The target is the ammonia-dependent NAD+ synthetase of Candidatus Bathyarchaeota, an enzyme that completes the synthesis of NAD+. The site is a mostly helical surface with an adjoining loop, where charged side chains lie among hydrophobic ones.

Target sequence: MGAYLLSFLDKILDFDVGEVVDRLCFLVRRFVDEAKVNGVVLGMSGGVDSTTTAYLCVKALGKDKVKVLFMPESETFNPEDFEDVKNAANNLGLDVVKTDISNVYRAFLETIPFSDPKNFKVNGNLKSRIRMATLYYFANKFGLLVTGSSNKTELLTGYYTKWGDEASDMLPLGSLYKTQVKKLASYLNIPKKIIDKTPTAGLWVGQTDEDELGVKYEVLDQILYGLVDLKLNPELVAEKLKISFEVVEKVKGMVEASMHKRCMPPILEIF

Starting minibinder, 76 residues: MPSPYEREFLRTGSPRARRIYRRLKRARRIWRRFIRSGRPDDPRAERYFELIERLERELEREGYSRDEIFELIFGR

Structure prediction before any mutation:
Amino acid sequence: MGAYLLSFLDKILDFDVGEVVDRLCFLVRRFVDEAKVNGVVLGMSGGVDSTTTAYLCVKALGKDKVKVLFMPESETFNPEDFEDVKNAANNLGLDVVKTDISNVYRAFLETIPFSDPKNFKVNGNLKSRIRMATLYYFANKFGLLVTGSSNKTELLTGYYTKWGDEASDMLPLGSLYKTQVKKLASYLNIPKKIIDKTPTAGLWVGQTDEDELGVKYEVLDQILYGLVDLKLNPELVAEKLKISFEVVEKVKGMVEASMHKRCMPPILEIF
Amino acid sequence: MPSPYEREFLRTGSPRARRIYRRLKRARRIWRRFIRSGRPDDPRAERYFELIERLERELEREGYSRDEIFELIFGR
């Protein structure tokens, strides 16, 4: 492990977790109070990001103001994920509303011309958007805000479904890198099993974040820190991290190509 | 013991930036005491948080990026 790699990762992880949690909880509470709603709703998948989001929301608002959906579908249902969701929800004093999307997903594919059941990425995006619509139905019905679980790493690389899993009224983790979220999760006493689980969007069988991204999160976060926070040129980032220039350029390309996902649709101004 | 980020800031920052930071550090300490006392909805907590936000914007106007301010505030 190179000294430059440890240096960037040390900088990313060397922060006062308690004060960050205090500030996030205050910001969540203020946002909900200003919106004058009854609370929040979010999806829990059994992954670290959605679990951390749930823990933060309960700490900020109290359990009575937090609603949690588990939205499985038959192709990717994992009993271990459901057990992890139930255990985390029990620790928080929350009931889990299980909302199976299998029939709706199937109906979409049966309806859409030229649908292809083997197009896992396109179909995965559909699943994310069905889950988004489900969350907003609950939010509208019960006077809640939708809380998303996207972190800074996902937002910068565009590793999310546009108008899907990032579509929300707030993103409590949006300023934190994936590795920082894991540090918060440990501070919040989230079960180590969830923290150490292989990251996956869970949209098709065998999917992992790091396979799709082509790089481990500990390396990815340092590349992003160098490129985006320190504004270093890619050659210097590759040198400091002792990794190939091609990997850094690939990450830079992800950041640039996904800019449209981080913006509202541009208004094409005629005046 | 000041963090590496605070030490670098104090070494390189203008007198105005350092004054803003001292006020920010005090405001953060007071705000955190309110929210940890079990009274996060105390109007004084909101007023100090608004001061914190204002002082952070003043540091931005002094040329510090949001990420530099994050490291200064939360860095160990």
């Amino acid at each position: 492990m190179g000294a430059y790699l440890l240096s960037f990762l040390d900088k990313i992880l060397d922060f006062d977790v308690g004060e960050v949690v205090d500030r996030l909880c205050f910001l969540v509470r203020r946002f909900v109070d200003e919106a004058k709603v009854n609370g929040v709703v979010l999806g829990m998948s059994g992954g670290v990001d959605s679990t951390t989001t749930a823990y933060l929301c309960v700490k900020a608002l109290g359990k009575d103001k937090v609603k949690v959906l588990f939205m499985p579908e038959s192709e990717t249902f994992n009993p271990e994920d459901f057990e992890d969701v139930k255990n985390a929800a029990n620790n928080l004093g929350l009931d889990v509303v299980k909302t199976d999307i299998s029939n709706v997903y199937r109906a979409f594919l049966e309806t859409i011309p030229f649908s292809d059941p083997k197009n896992f990425k396109v179909n995965g995006n559909l699943k994310s958007r069905i889950r988004m619509a489900t969350l907003y139905y609950f939010a509208n019905k019960f006077g809640l805000l939708v809380t998303g679980s996207s972190n800074k790493t996902e937002l910068l690389t565009g590793y999310y479904t546009k108008w899907g899993d990032e579509a929300s009224d707030m993103l409590p983790l949006g300023s934190l890198y994936k590795t920082q979220v894991k540090k918060l999760a440990s501070y919040l006493n989230i079960p180590k099993k969830i923290i150490d689980k292989t990251p996956t969007a869970g949209l098709w069988v065998g999917q992992t974040d790091e396979d799709e991204l082509g790089v481990k999160y500990e390396v990815l976060d340092q590349i992003l820190y160098g490129l985006v926070d320190l504004k270093l040129n890619p050659e210097l980032v590759a040198e400091k991290l002792k990794i190939s220039f091609e990997v850094v350029e690939k990450v830079k390309g992800m950041v640039e190509a996904s800019m449209h996902k981080r913006c509202m649709p541009p208004i094409l101004e005629i005046f | 013991m000041p963090s590496p980020y605070e030490r670098e800031f104090l070494r390189t920052g203008s007198p105005r930036a350092r004054r803003i930071y001292r006020r920010l550090k005090r405001a953060r300490r007071i705000w955190r005491r309110f929210i940890r006392s079990g009274r996060p909805d105390d109007p004084r907590a909101e007023r100090y948080f608004e001061l914190i936000e204002r002082l952070e914007r003043e540091l931005e106007r002094e040329g510090y990026s949001r990420d530099e301010i994050f490291e200064l505030i939360f860095g160990r």

All structures and outcomes here are computed rather than measured, with each effect judged by comparing predicted interfaces. Each mutant is made from, and compared with, the parent, meaning the best design so far.

What do the binder swaps E56K and F74R do together? The modelled interaction gets much weaker. In the parent, E56 on helix 3 forms a salt bridge with target R23. F74 on helix 4 rests against target E19, V20 and R23, and its backbone hydrogen-bonds to that of target D16. The mutant cannot be placed reliably, so its contacts are unknown. Both swaps bring positive charge toward target R23, and one also removes an aromatic ring, so either could be responsible.

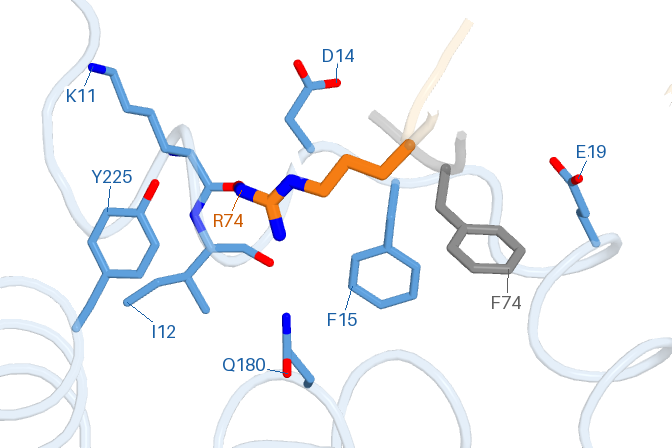
F74R is shown near target residues including D14, F15 and E19, with the old side chain gray, the new one orange and the target's residues blue. The close-ups each come from a single predicted structure, whose polar contacts are dashed; the text follows the consensus of the predictions, so the two can differ.

How does the binder fare with I52A and R76E? This pair weakens the modelled interaction. I52 on helix 3 only grazes target R23, and alanine makes no lasting contact. The terminal R76 lies along target D14, F15 and D16, with a backbone hydrogen bond to D14. Glutamate loses that bond and puts negative charge beside both aspartates, while binder D41 ends up near target D33. Repulsion is a plausible cause, though I52A may contribute.

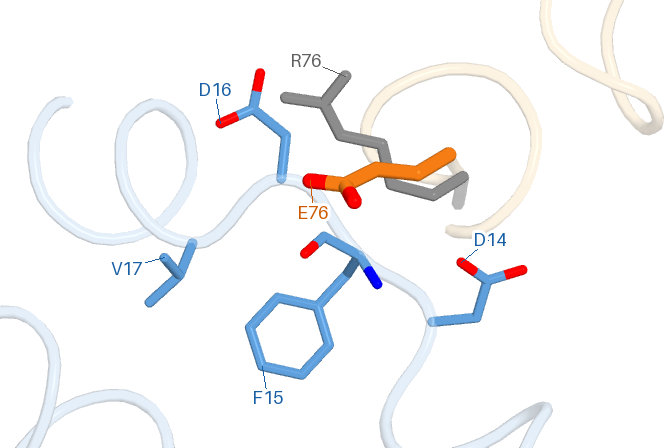
R76E is shown with target D14, F15, D16 and V17.

What happens with R28V and F70L? The result is a much weaker modelled interaction. The parent's R28, on helix 2, pairs with target E19, and F70, on helix 4, touches target V20. No dependable arrangement emerges for the mutant. Valine cannot make the salt bridge and leucine offers less surface than phenylalanine, but the two effects cannot be separated.

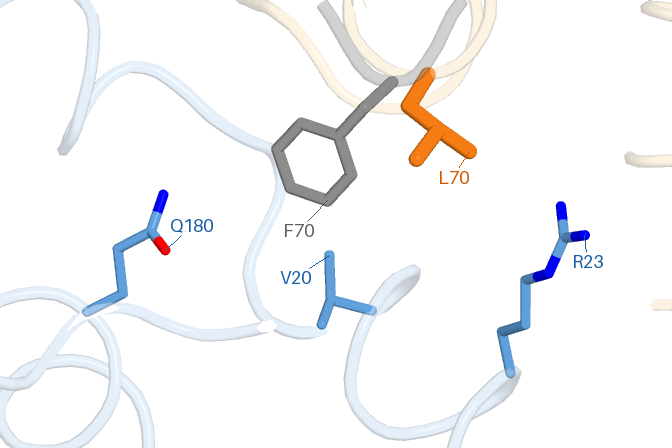
F70L is shown with target V20, R23 and Q180.

Does Y5Q alone make a difference? The modelled interaction stays about the same. Y5 on helix 1 brushes target K11 and D14, and glutamine has no consistent partner, so there appears to be little to lose. The swap is not kept.

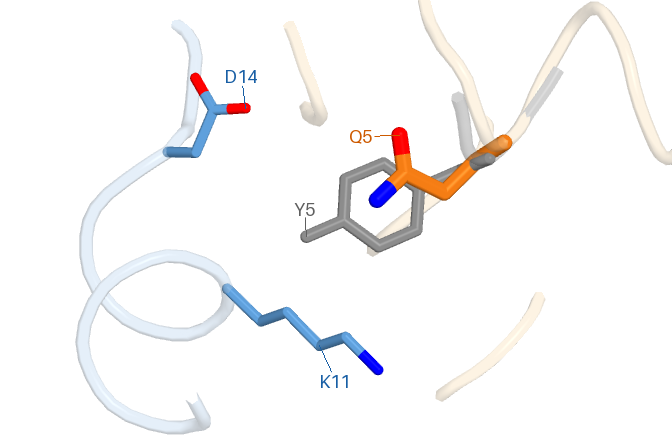
Y5Q is shown with target K11 and D14.

What comes of combining I52E with F74H? The modelled interaction weakens sharply. Binder E52 gains a salt bridge with target R23, which isoleucine hardly reaches. H74 retains the backbone hydrogen bond to target D16 but loses the packing against E19, V20 and R23. The smaller, more polar ring probably costs more than the new charge pair can repay.

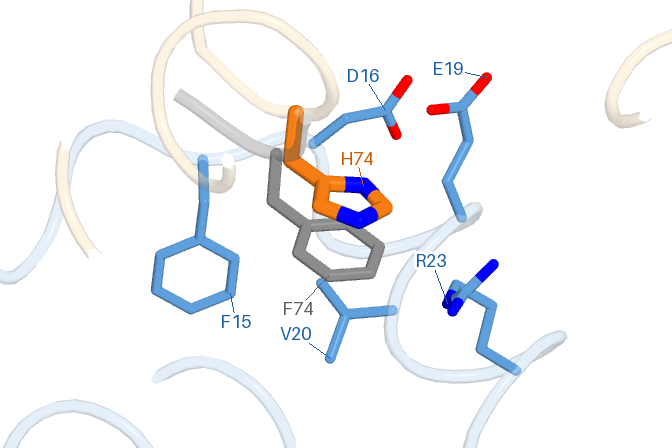
F74H is shown with target F15, D16, E19, V20 and R23.

How about R36K together with D41H? They leave the modelled interaction essentially unchanged. On helix 2, lysine preserves arginine's salt bridge to target D22. In the following loop, histidine leans on target R29, which aspartate only skims, and binder E46 gains contact with target F26. These additions bring no clear benefit, and the starting design remains the parent.

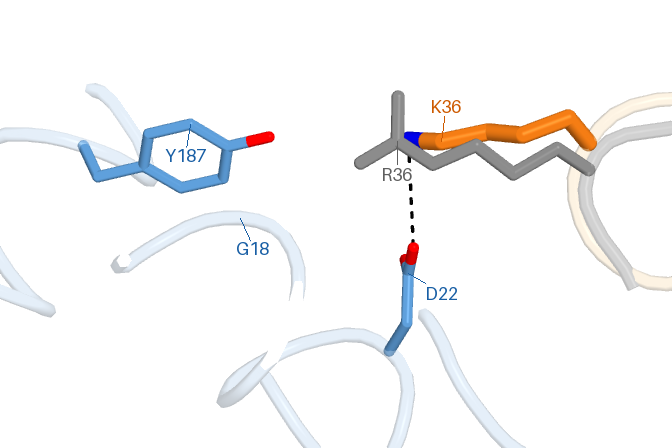
R36K is shown with target G18, D22 and Y187.

What is the effect of W31F with F74M? The modelled interaction becomes far weaker. W31 on helix 2 spans target D22, R23 and F26, whereas phenylalanine reaches only F26. M74 keeps the same partners as F74, although a flexible chain may fit them less well than a flat ring. Elsewhere, binder E46 loses its salt bridge to target R30, and binder D67 its packing against target D229. This mutant alone cannot tell us which swap matters.

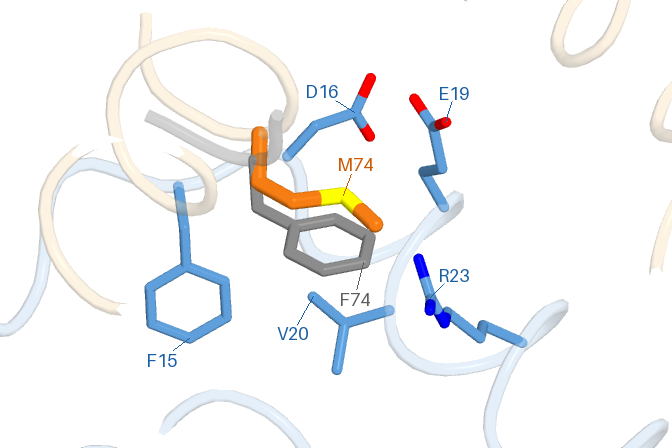
F74M is shown with target F15, D16, E19, V20 and R23.

Where do I35V and P40M lead? The modelled interaction gets stronger, and this mutant becomes the parent. In the loop after helix 2, P40 touches only target R29, while methionine extends across C25, F26, R29 and A60. The shorter V35 keeps target D22 but gives up F26, which binder A45 now meets. Binder F70 also loses contact with target V20. The long nonpolar methionine seems the likeliest source of the gain, but it is not tested alone.

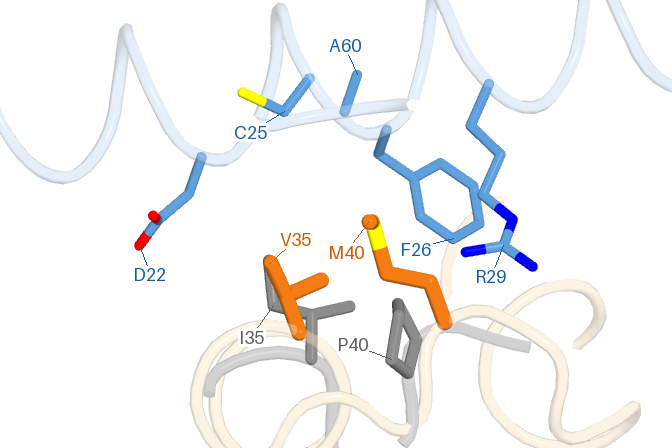
P40M and I35V are shown with target D22, C25, F26, R29 and A60.

What does D41S do in that same loop? There is no appreciable change in the modelled interaction. Serine forms a hydrogen bond to target R29 in place of aspartate's glancing contact. Such a bond may gain little when water can satisfy both partners. The parent keeps D41.

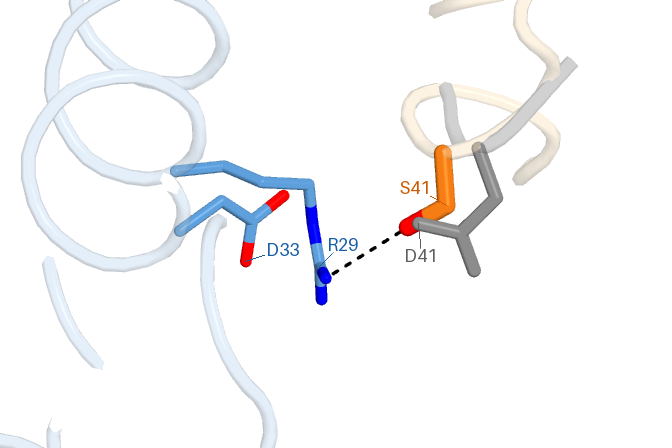
D41S is shown with target R29 and D33.

How does a mutant with S65T and F70W compare? Its modelled interaction is stronger, and both swaps are carried forward. Loop position 65 has no persistent target contact as either serine or threonine. Binder position 70 sits against target F15 both before and after. The larger tryptophan ring may cover that hydrophobic spot more fully, but the contacts do not settle the cause.

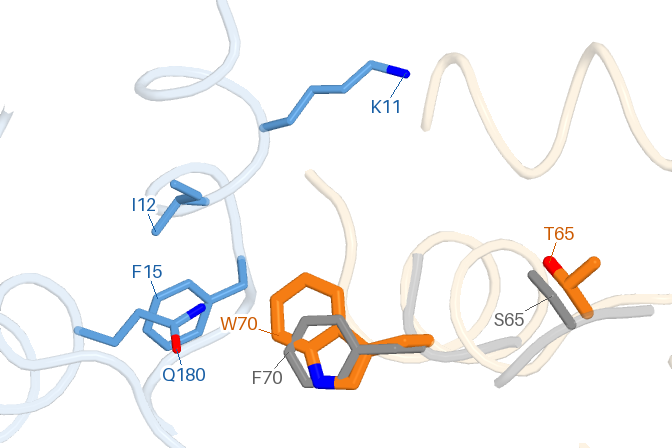
F70W and S65T are shown with target K11, I12, F15 and Q180.

And D67N on its own? It strengthens the modelled interaction and joins the parent. D67 on helix 4 holds a negative charge close to target D229. Asparagine, similar in size but neutral, nestles against target Y225 and D229 and hydrogen-bonds to Y225. Relief of repulsion and the new bond probably explain the gain, which comes despite a lost hydrogen bond between binder R36 and target Y187.

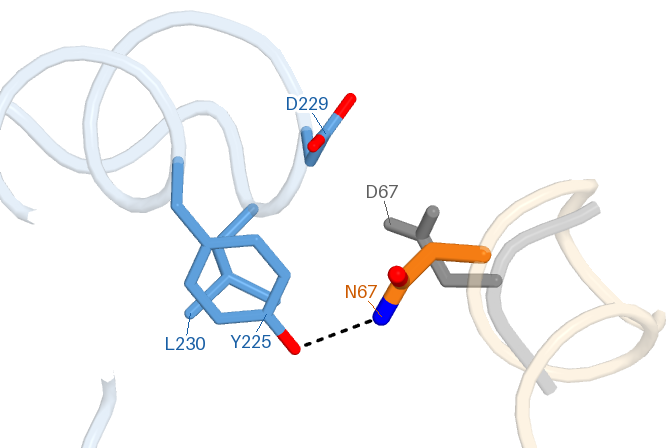
D67N is shown with target Y225, D229 and L230.

What follows from Y5F plus F74I? A far weaker modelled interaction results. In this parent Y5 touches target L6, a contact that phenylalanine lacks. I74 keeps the backbone bond to target D16 and the contacts with E19 and R23, but trades V20 for F15. Binder F49 loses target R23 and binder N67 loses target Y225, although binder A45 and E46 gain contact with target F26. Since position 5 tolerates glutamine in an earlier parent, suspicion falls on the branched isoleucine, which may change how helix 4 sits.

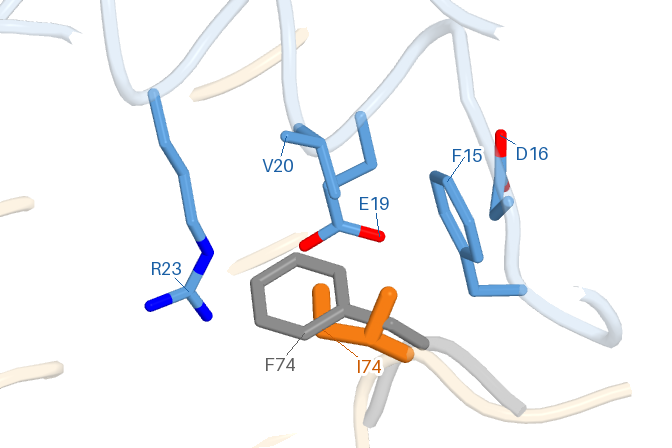
F74I is shown with target F15, D16, E19, V20 and R23.

What if N67H is paired with E71L? The modelled interaction holds roughly steady, and neither swap is kept. Histidine reproduces asparagine's hydrogen bond to target Y225 and its packing against Y225 and D229. Further along helix 4, leucine gives up E71's hydrogen bond to target Y225 and only brushes that residue and target K11. That bond may be dispensable, unless the two swaps offset each other.

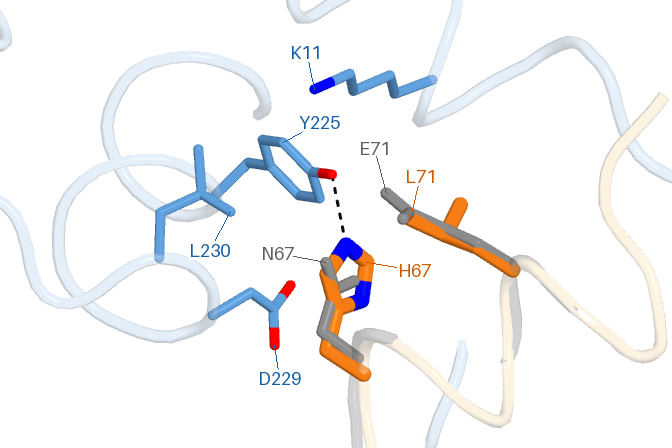
N67H and E71L are shown with target K11, Y225, D229 and L230.

What does W31F do by itself? The modelled interaction is about as strong as before, and the parent keeps W31. Phenylalanine again holds on to target F26 while losing D22 and R23, so those two contacts appear to add little. This points to F74M as the main liability in the earlier pair, although the parent has changed since then.

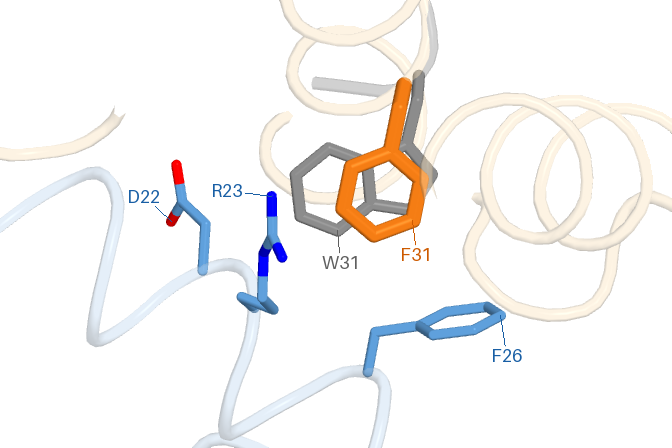
W31F is shown with target D22, R23 and F26.

The best design carries I35V, P40M, S65T, D67N and F70W. Its modelled interaction is much stronger than that of the starting design, and its interface is predicted with confidence.

Final sequence: MPSPYEREFLRTGSPRARRIYRRLKRARRIWRRFVRSGRMDDPRAERYFELIERLERELEREGYTRNEIWELIFGR

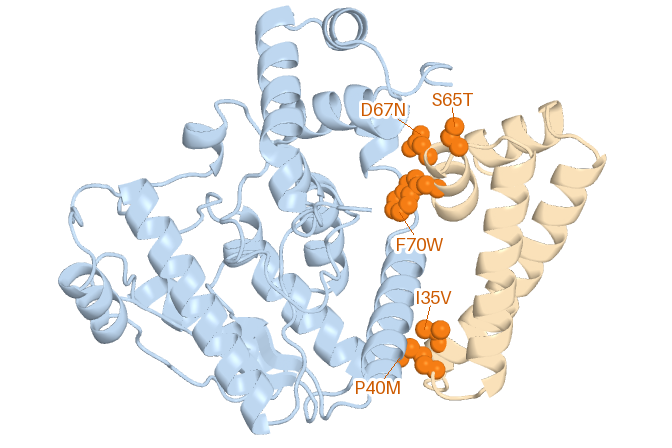
The whole final complex is shown with the target pale blue, the binder pale orange and the side chains that differ from the start as orange spheres.

The predictions favor a binder with aromatic side chains along the target helix that carries V20, R23 and F26. Phenylalanine at binder position 74 has the most support: every mutant with arginine, histidine, methionine or isoleucine there has a much weaker modelled interaction, though each includes a second swap. Position 31 accepts tryptophan or phenylalanine against target F26. Binder F49 covers target R23, F26, L27 and R30, but is never varied. Toward the edges, the predictions favor methionine at 40, reaching target F26 and A60, and tryptophan at 70, against target F15 and V20, each tested only alongside another swap.

Around this core, the favored design matches charges. Binder R28, R32 and R36 face the acidic patch of target E19 and D22, with lysine tolerated at 36, while binder E46, E53 and E56 face the basic patch of target R23 and R30. The clearest single gain comes from a neutral hydrogen-bonding side chain at binder position 67, beside target Y225 and D229. The predictions argue against an acidic residue there, probably also against one at position 76 near target D14 and D16, and against giving up R28 and the ring at position 70 together.